# Mutations of a nanobody against an Acinetobacter DUF1871 protein

The target was a DUF1871 domain-containing protein from Acinetobacter.

Target sequence: MNTEDKSDFFIHQLHEILLKDWDPKNIQKKPEFEDEYDSYIEDLLDIFAEENASQTQIVELLLYIEDTLSLKPNEKRAVSVADKIWQAFEEFIS

Starting nanobody, numbered sequentially along the chain: QVQLVESGGGLVQAEGSLRLSCLVSGDASGILMMGWYRQAPGKQREFVARILGGSRTKYADSVRGRFTISKDNSKKTLYLQMGSLQPEDTAVYYCRLSSFGTYWGQGTQVTVSS

Co-folded model of the target and the binder:
Amino acid sequence: MNTEDKSDFFIHQLHEILLKDWDPKNIQKKPEFEDEYDSYIEDLLDIFAEENASQTQIVELLLYIEDTLSLKPNEKRAVSVADKIWQAFEEFIS
Amino acid sequence: QVQLVESGGGLVQAEGSLRLSCLVSGDASGILMMGWYRQAPGKQREFVARILGGSRTKYADSVRGRFTISKDNSKKTLYLQMGSLQPEDTAVYYCRLSSFGTYWGQGTQVTVSS
């Protein structure tokens, strides 16, 4: 797999995790909204661009977004989703 | 190091078209997002368009339907096809790339005369 294919697959993984495993707005079955979380992928990329990127930063981001959406923070989901995101990142940089 | 070099800017009349190019050189492994921003004199730099991964695009409302972002991975080049240009599109256009860091080009001037 060349470099560009790995990058495209990583972005695909992030999109799928946010839409299928996180989905705080319950939109995964509404195809007209499939790109609703794409801006949050950009926020994740900002975390990964830092030399000190950490899984904790991902948990904090997810909880922050849930709060700004006026949802009850779901720490258990945020931790589980962050773990999946971190595993995808580790695969991408391996 | 990654270097971004924009080209294709110039002077064009209103309703005209331009195609901007952004050549990526150096160690650009892991390109995750590419995009275009612009800055008119005295204004803040503003978002124009970006590609996330292979095909996930987004456009500012002010350019939707007139501009098309695309990339050619084999040429390591990002494009912005600009149509129906108006004087308010006059700005320096900057290429942006996100990988393990954020990189900016030097900019290319687009001037749209009425």

All structures and binding outcomes described here were predicted by computation, and none was measured.

1. The first mutant was G54A+R56K+F100A. In the nanobody's CDR2, the G54 backbone hydrogen-bonded to target D8, while R56 hydrogen-bonded to target H15 and formed salt bridges with E34 and D38. In CDR3, F100 lay against target F92 and I93. The mutant came out behind the starting design in the prediction. K56 kept similar contacts, exchanging E34 for D35, but A54 lost the hydrogen bond and A100 only grazed target A49. Either loss could have contributed.

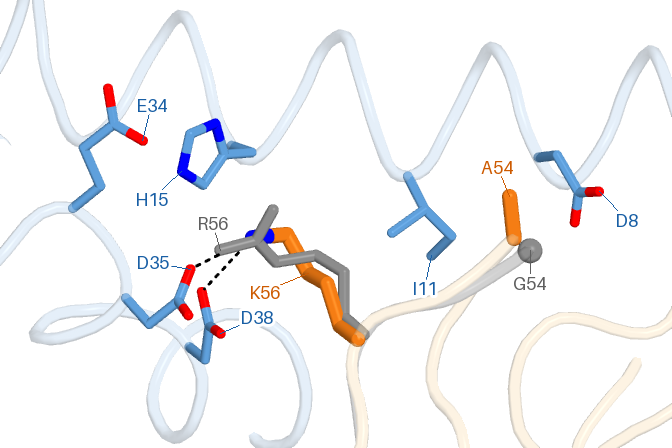
Nanobody R56K and G54A near target D8, H15 and D38, with old side chains gray, new ones orange and target residues blue. These views use one predicted model apiece and draw its polar contacts as dashes; the text goes by what most predictions agree on, which may be fewer bonds.

2. In L32N+L52Y+S99Y, CDR1 residue L32 had rested against target S7, F10, I11, L45 and F92, and L52 against target I11 and I41. S99 had no steady contact. The result was a large predicted loss, with no reliable binding pose. A polar amide and a bulky ring may have been poor substitutes for leucine on this mostly hydrophobic surface.

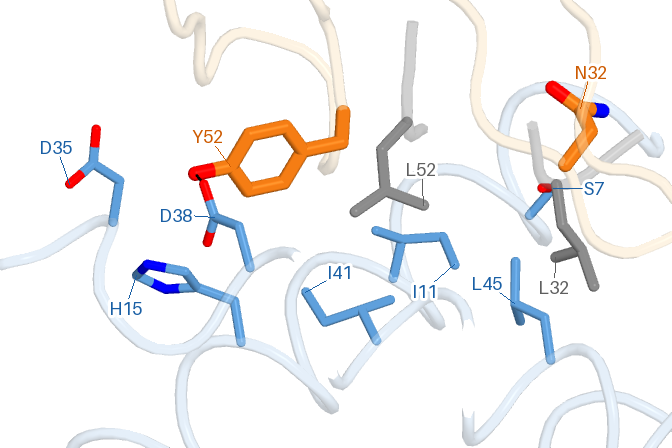
L52Y and L32N near target I11, I41 and L45.

3. I31L+R50W+R56M altered I31, whose backbone hydrogen-bonded to target S7, along with R56 and R50, the salt-bridge partner of target E42. This mutant fell far behind in the prediction and could not be placed with confidence. Removing positive charge opposite an acidic surface was one possible cause, and the bulk of tryptophan another.

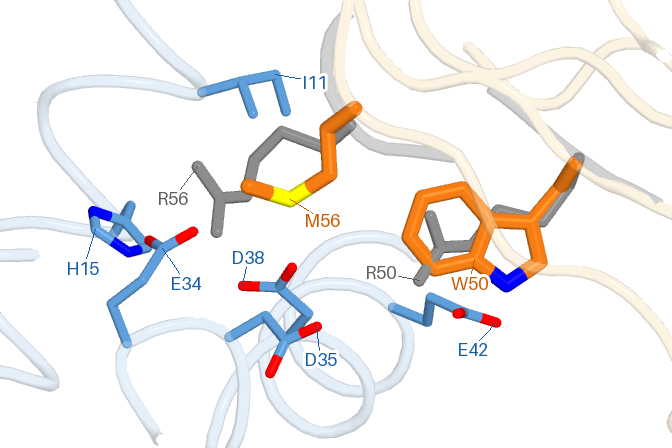
R56M and R50W, superposed on the earlier pose, near target H15, D38 and E42.

4. G30T+L52H changed G30, which only brushed target T3, S7 and F92, and L52, the neighbor of target I11 and I41. A predicted loss followed. T30 reached F92, and H52 kept I11 and hydrogen-bonded to target D38, but no longer met I41. Nanobody R56 lost its hold on D38. Despite new contacts from nanobody M33 and R96, the polar ring may have cost more than it supplied.

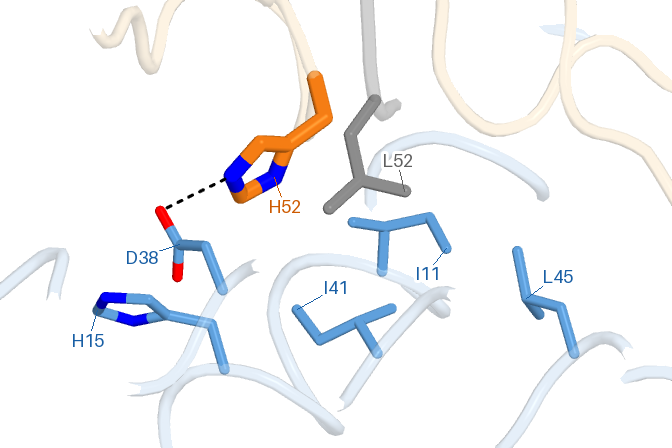
L52H near target I11, D38 and I41.

5. S29A+L32S replaced S29, in faint contact with target T3, and L32, seated on the hydrophobic patch around target F10 and L45. The prediction placed it behind the running best. S32 retained only I11, and although nanobody I31 and N73 found new partners, G54 lost its bond to target D8. Serine was probably too small and polar to cover the patch.

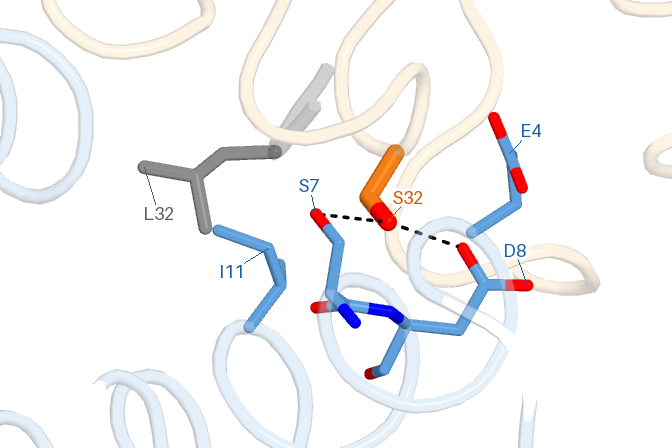
L32S near target S7 and I11, with the earlier nanobody superposed on the new pose.

6. The mutations L52P+R56K+R96K affected L52 beside target I11 and I41, R56 beside H15 and D38, and R96, which scarcely reached target D46. The predicted loss was large, and the pose was uncertain. Both lysines preserved charge, so suspicion fell on proline, which can distort a backbone, although its effect was not isolated.

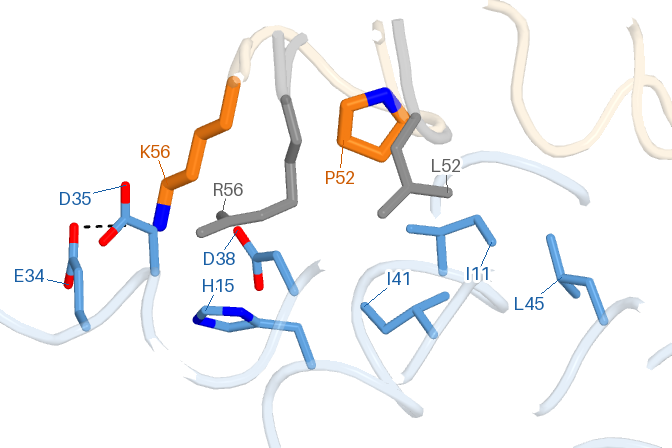
R56K and L52P near target I11, H15, D38 and I41.

7. G30W+R50K+L52W replaced the lightly touching G30, the R50 that paired with target E42, and the L52 that met target I11 and I41. It came out far behind in the prediction, without a dependable pose. The tryptophans may have crowded the interface, or lysine may have failed to reproduce arginine's reach.

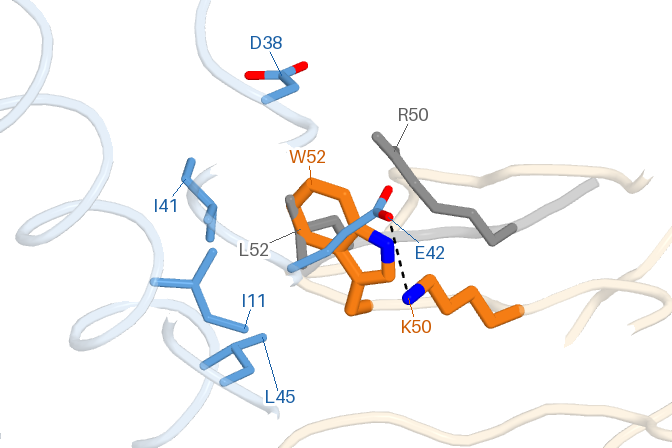
L52W and R50K near target I11, I41 and E42.

8. R50Y+R56K exchanged the arginines that formed salt bridges with target E42 and with target E34 and D38, respectively. This gave a large predicted loss and no trustworthy pose. Since K56 had been compatible with a defined pose in mutant 1, the likelier cause was tyrosine, which could not pair its way to a salt bridge with E42.

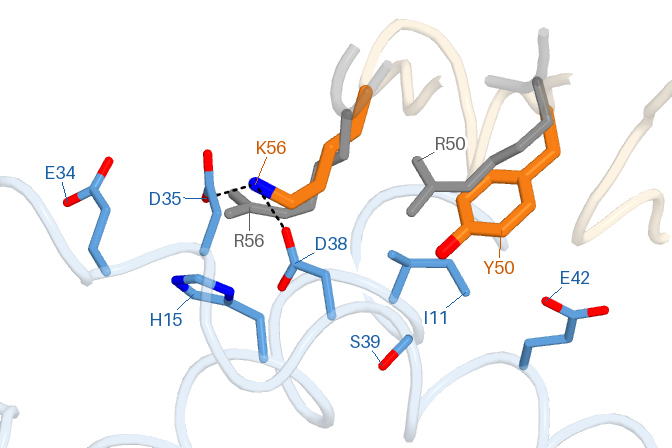
R56K and R50Y near target H15, D38 and E42.

9. In K58R+F100L+G101R, K58 had made no steady contact, F100 had lain against target F92 and I93, and G101 had skimmed target A49. The mutant brought a predicted gain and became the running best, carrying all these mutations forward. R58 joined nanobody R50 in pairing with target E42, L100 kept F92, and R101 remained marginal. The added salt bridge was a plausible contributor, but the mutations were not tested singly.

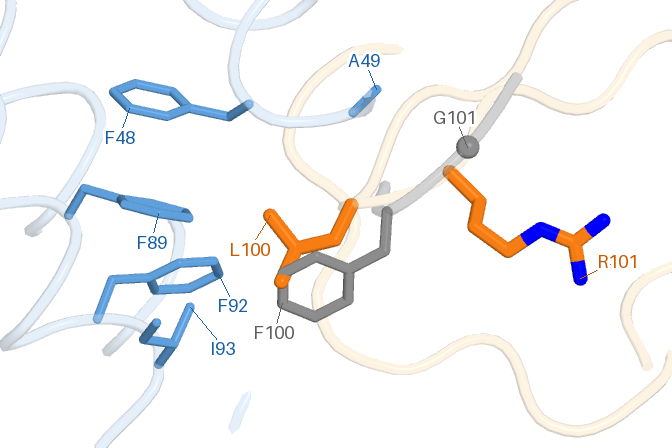
F100L and G101R near target A49, F92 and I93.

10. R50N+G53L+R101F changed R50, still paired with target E42, and residues with only glancing contacts: G53 near target D8 and I11, and R101 near A49. It finished far behind the new running best in the prediction. N50 offered E42 only a hydrogen bond, L53 lay against target S7 and D8, and F101 had no steady partner. Nanobody R56 also lost target E34. Weaker charge pairing may have outweighed the new packing.

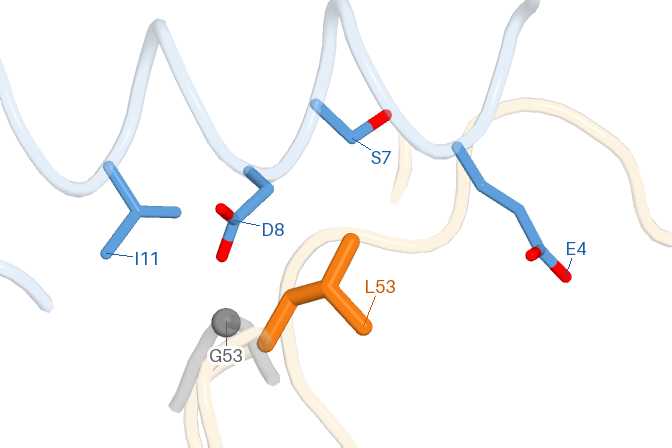
G53L near target S7, D8 and I11.

11. L32Q+G53H+R101T combined replacement of L32, on the target's hydrophobic patch, with changes at the lightly engaged G53 and R101. The prediction showed a large loss and left the placement unresolved. Glutamine's polar tip probably suited target F10, I11 and L45 poorly, though histidine may also have been difficult to accommodate.

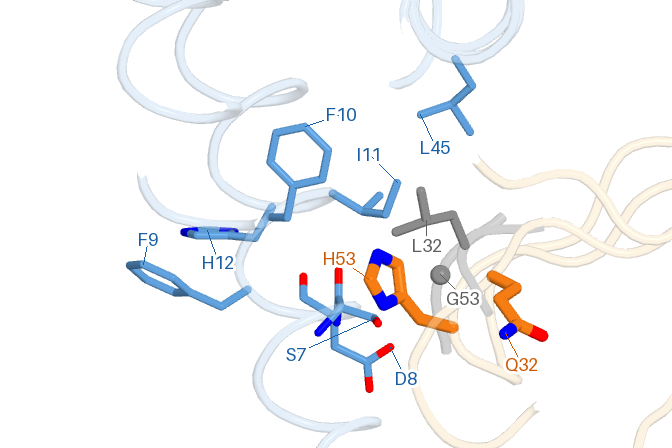
L32Q and G53H, superposed on the earlier pose, near target D8, F10, I11 and L45.

12. S29R+L52G+R101K altered S29, which now rested against target T3, L52 at target I11 and I41, and the peripheral R101. A large predicted loss resulted, again without a credible pose. Glycine left no side chain to cover the isoleucines, which could explain part of the loss.

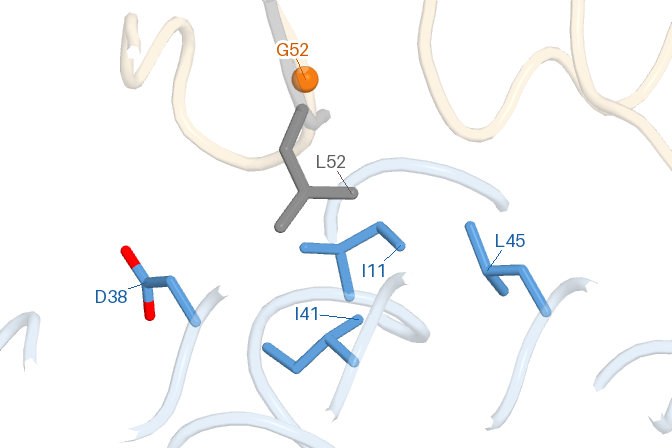
L52G, superposed on the earlier pose, near target I11 and I41.

13. In M33Y+R56D, M33 had lain against target E42, and R56 had engaged target H15, E34 and D38. The mutant trailed far behind in the prediction, and no pose was convincing. Tyrosine may have crowded E42, or the short aspartate may have met the nearby acids without reaching H15. These explanations could not be separated.

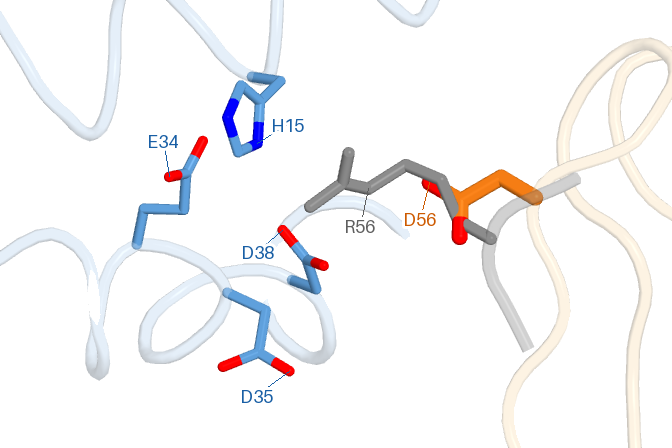
R56D near target H15, E34, D35 and D38.

14. L32A+R58K shortened the leucine on the target's hydrophobic patch and reverted the arginine paired with target E42. The predicted loss was large. A32 made only a backbone hydrogen bond to target S7, and K58 had no steady contact. Nanobody K71 gained a salt bridge with target D8 as G54 lost its bond there. Reduced hydrophobic burial and the missing E42 pairing probably both counted.

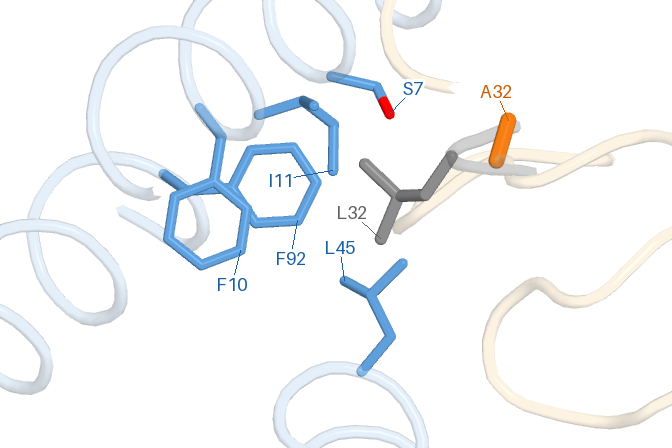
L32A near target F10, I11, L45 and F92.

15. L32I+R56W+L100A changed L32 on the same patch, R56 at target H15 and the neighboring acids, and L100 at target F92. It came out far behind in the prediction, with no settled pose. Isoleucine preserved hydrophobicity, so its different branching may have mattered, but the bulky W56 or small A100 could equally have been responsible.

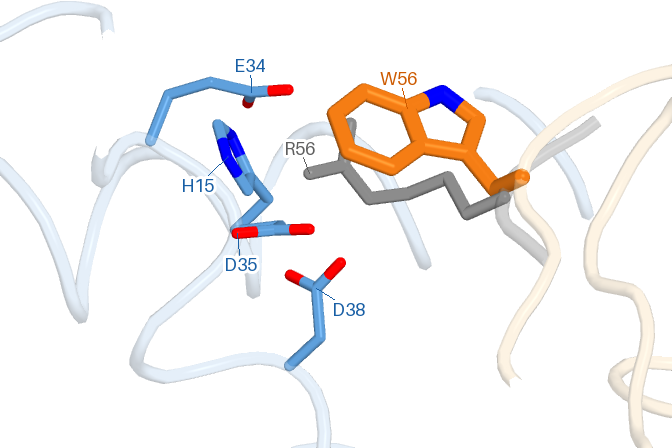
R56W, superposed on the earlier pose, near target H15, E34 and D38.

16. G30L+S98I replaced G30, which only grazed target T3, S7 and F92, and S98, which lacked a steady partner. The mutant came out ahead in the prediction, and both mutations entered the running best. L30 settled against target T3, K6 and F92, and I98 against L45. Nanobody N73 gained a hydrogen bond to target E4, while M33 lost contact with E42 and L52 with I11. The pair probably helped by extending hydrophobic coverage around L32.

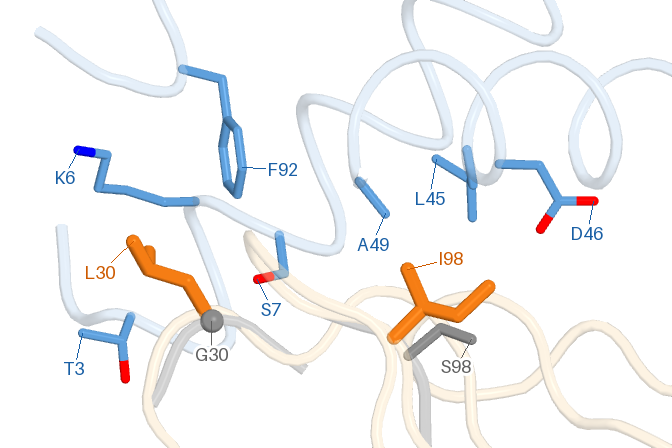
G30L and S98I near target T3, K6, L45 and F92.

17. L100F+R101G restored the starting residues where L100 touched target F92 and R101 skimmed A49. This produced a large predicted loss. F100 met I93 instead of F92, G101 stayed marginal, and nanobody S29 lost target T3, although R56 gained a salt bridge with D35. These modest shifts did not explain the size of the loss. Because R58 was retained, the result suggested that L100, R101 or both mattered in their own right.

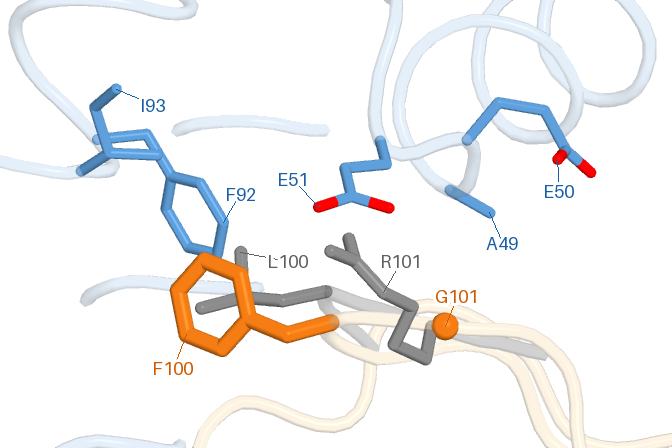
L100F and R101G near target A49, F92 and I93.

18. G54S+R56E+T102S changed G54, backbone-bonded to target D8, R56, then engaging target H15 and D38, and T102, at the fringe of target A49. A predicted gain made this the running best, with all its mutations retained. S54 kept the backbone bond, added a side-chain hydrogen bond to D8 and touched target E4. E56 still hydrogen-bonded to H15 but put a like charge near D38, and S102 remained peripheral. Elsewhere, nanobody L52 regained I11, R58 reached S39 and K71 paired with E4, while S29 lost T3. The new contacts may have outweighed the repulsion, so the glutamate itself was not shown to help.

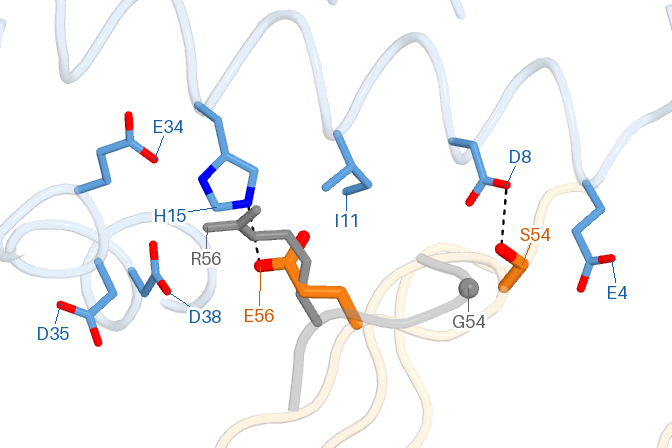
R56E and G54S near target E4, D8, H15 and D38.

Mutant 18 was the best design overall. It carried G30L+G54S+R56E+K58R+S98I+F100L+G101R+T102S, had a confidently modelled interface and came out far ahead of the starting nanobody in the prediction.

Final sequence: QVQLVESGGGLVQAEGSLRLSCLVSGDASLILMMGWYRQAPGKQREFVARILGSSETRYADSVRGRFTISKDNSKKTLYLQMGSLQPEDTAVYYCRLISLRSYWGQGTQVTVSS

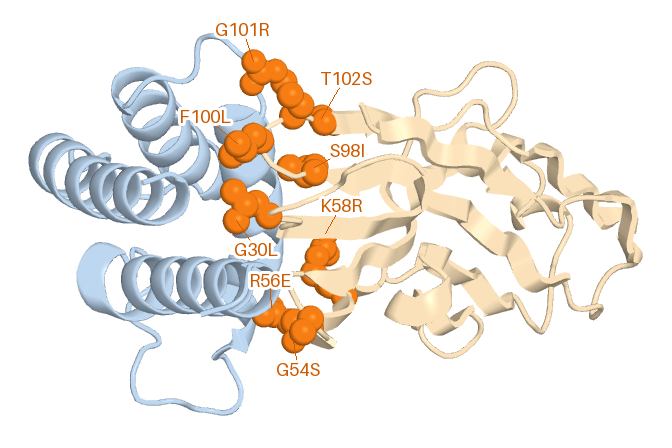
The final complex, with the target pale blue, the nanobody pale orange and side chains that differ from the start shown as orange spheres.

Against this target, the predictions favored medium-sized aliphatic side chains on the hydrophobic surfaces of its helices. Nanobody L32 covered target F10, I11, L45 and F92, flanked by L30 and I98, while L52 covered I11 and I41. Around this core they favored arginines at nanobody positions 50 and 58 for target E42, and a small hydrogen-bonding residue at 54 for D8. Nanobody I31, K71, N73 and R96 supplied further polar contacts with target S7, E4 and D46. Position 56 kept its hydrogen bond to target H15 in the favored designs, but did not have to be positively charged. L100 and R101 were best retained together, for reasons the contacts left unclear.

The predictions disfavored every mutant that replaced L32, L52 or R50. Small or polar residues at 32, rings, proline or glycine at 52, and loss of arginine at 50 are therefore the changes to avoid, with the caution that each was tested only alongside other mutations.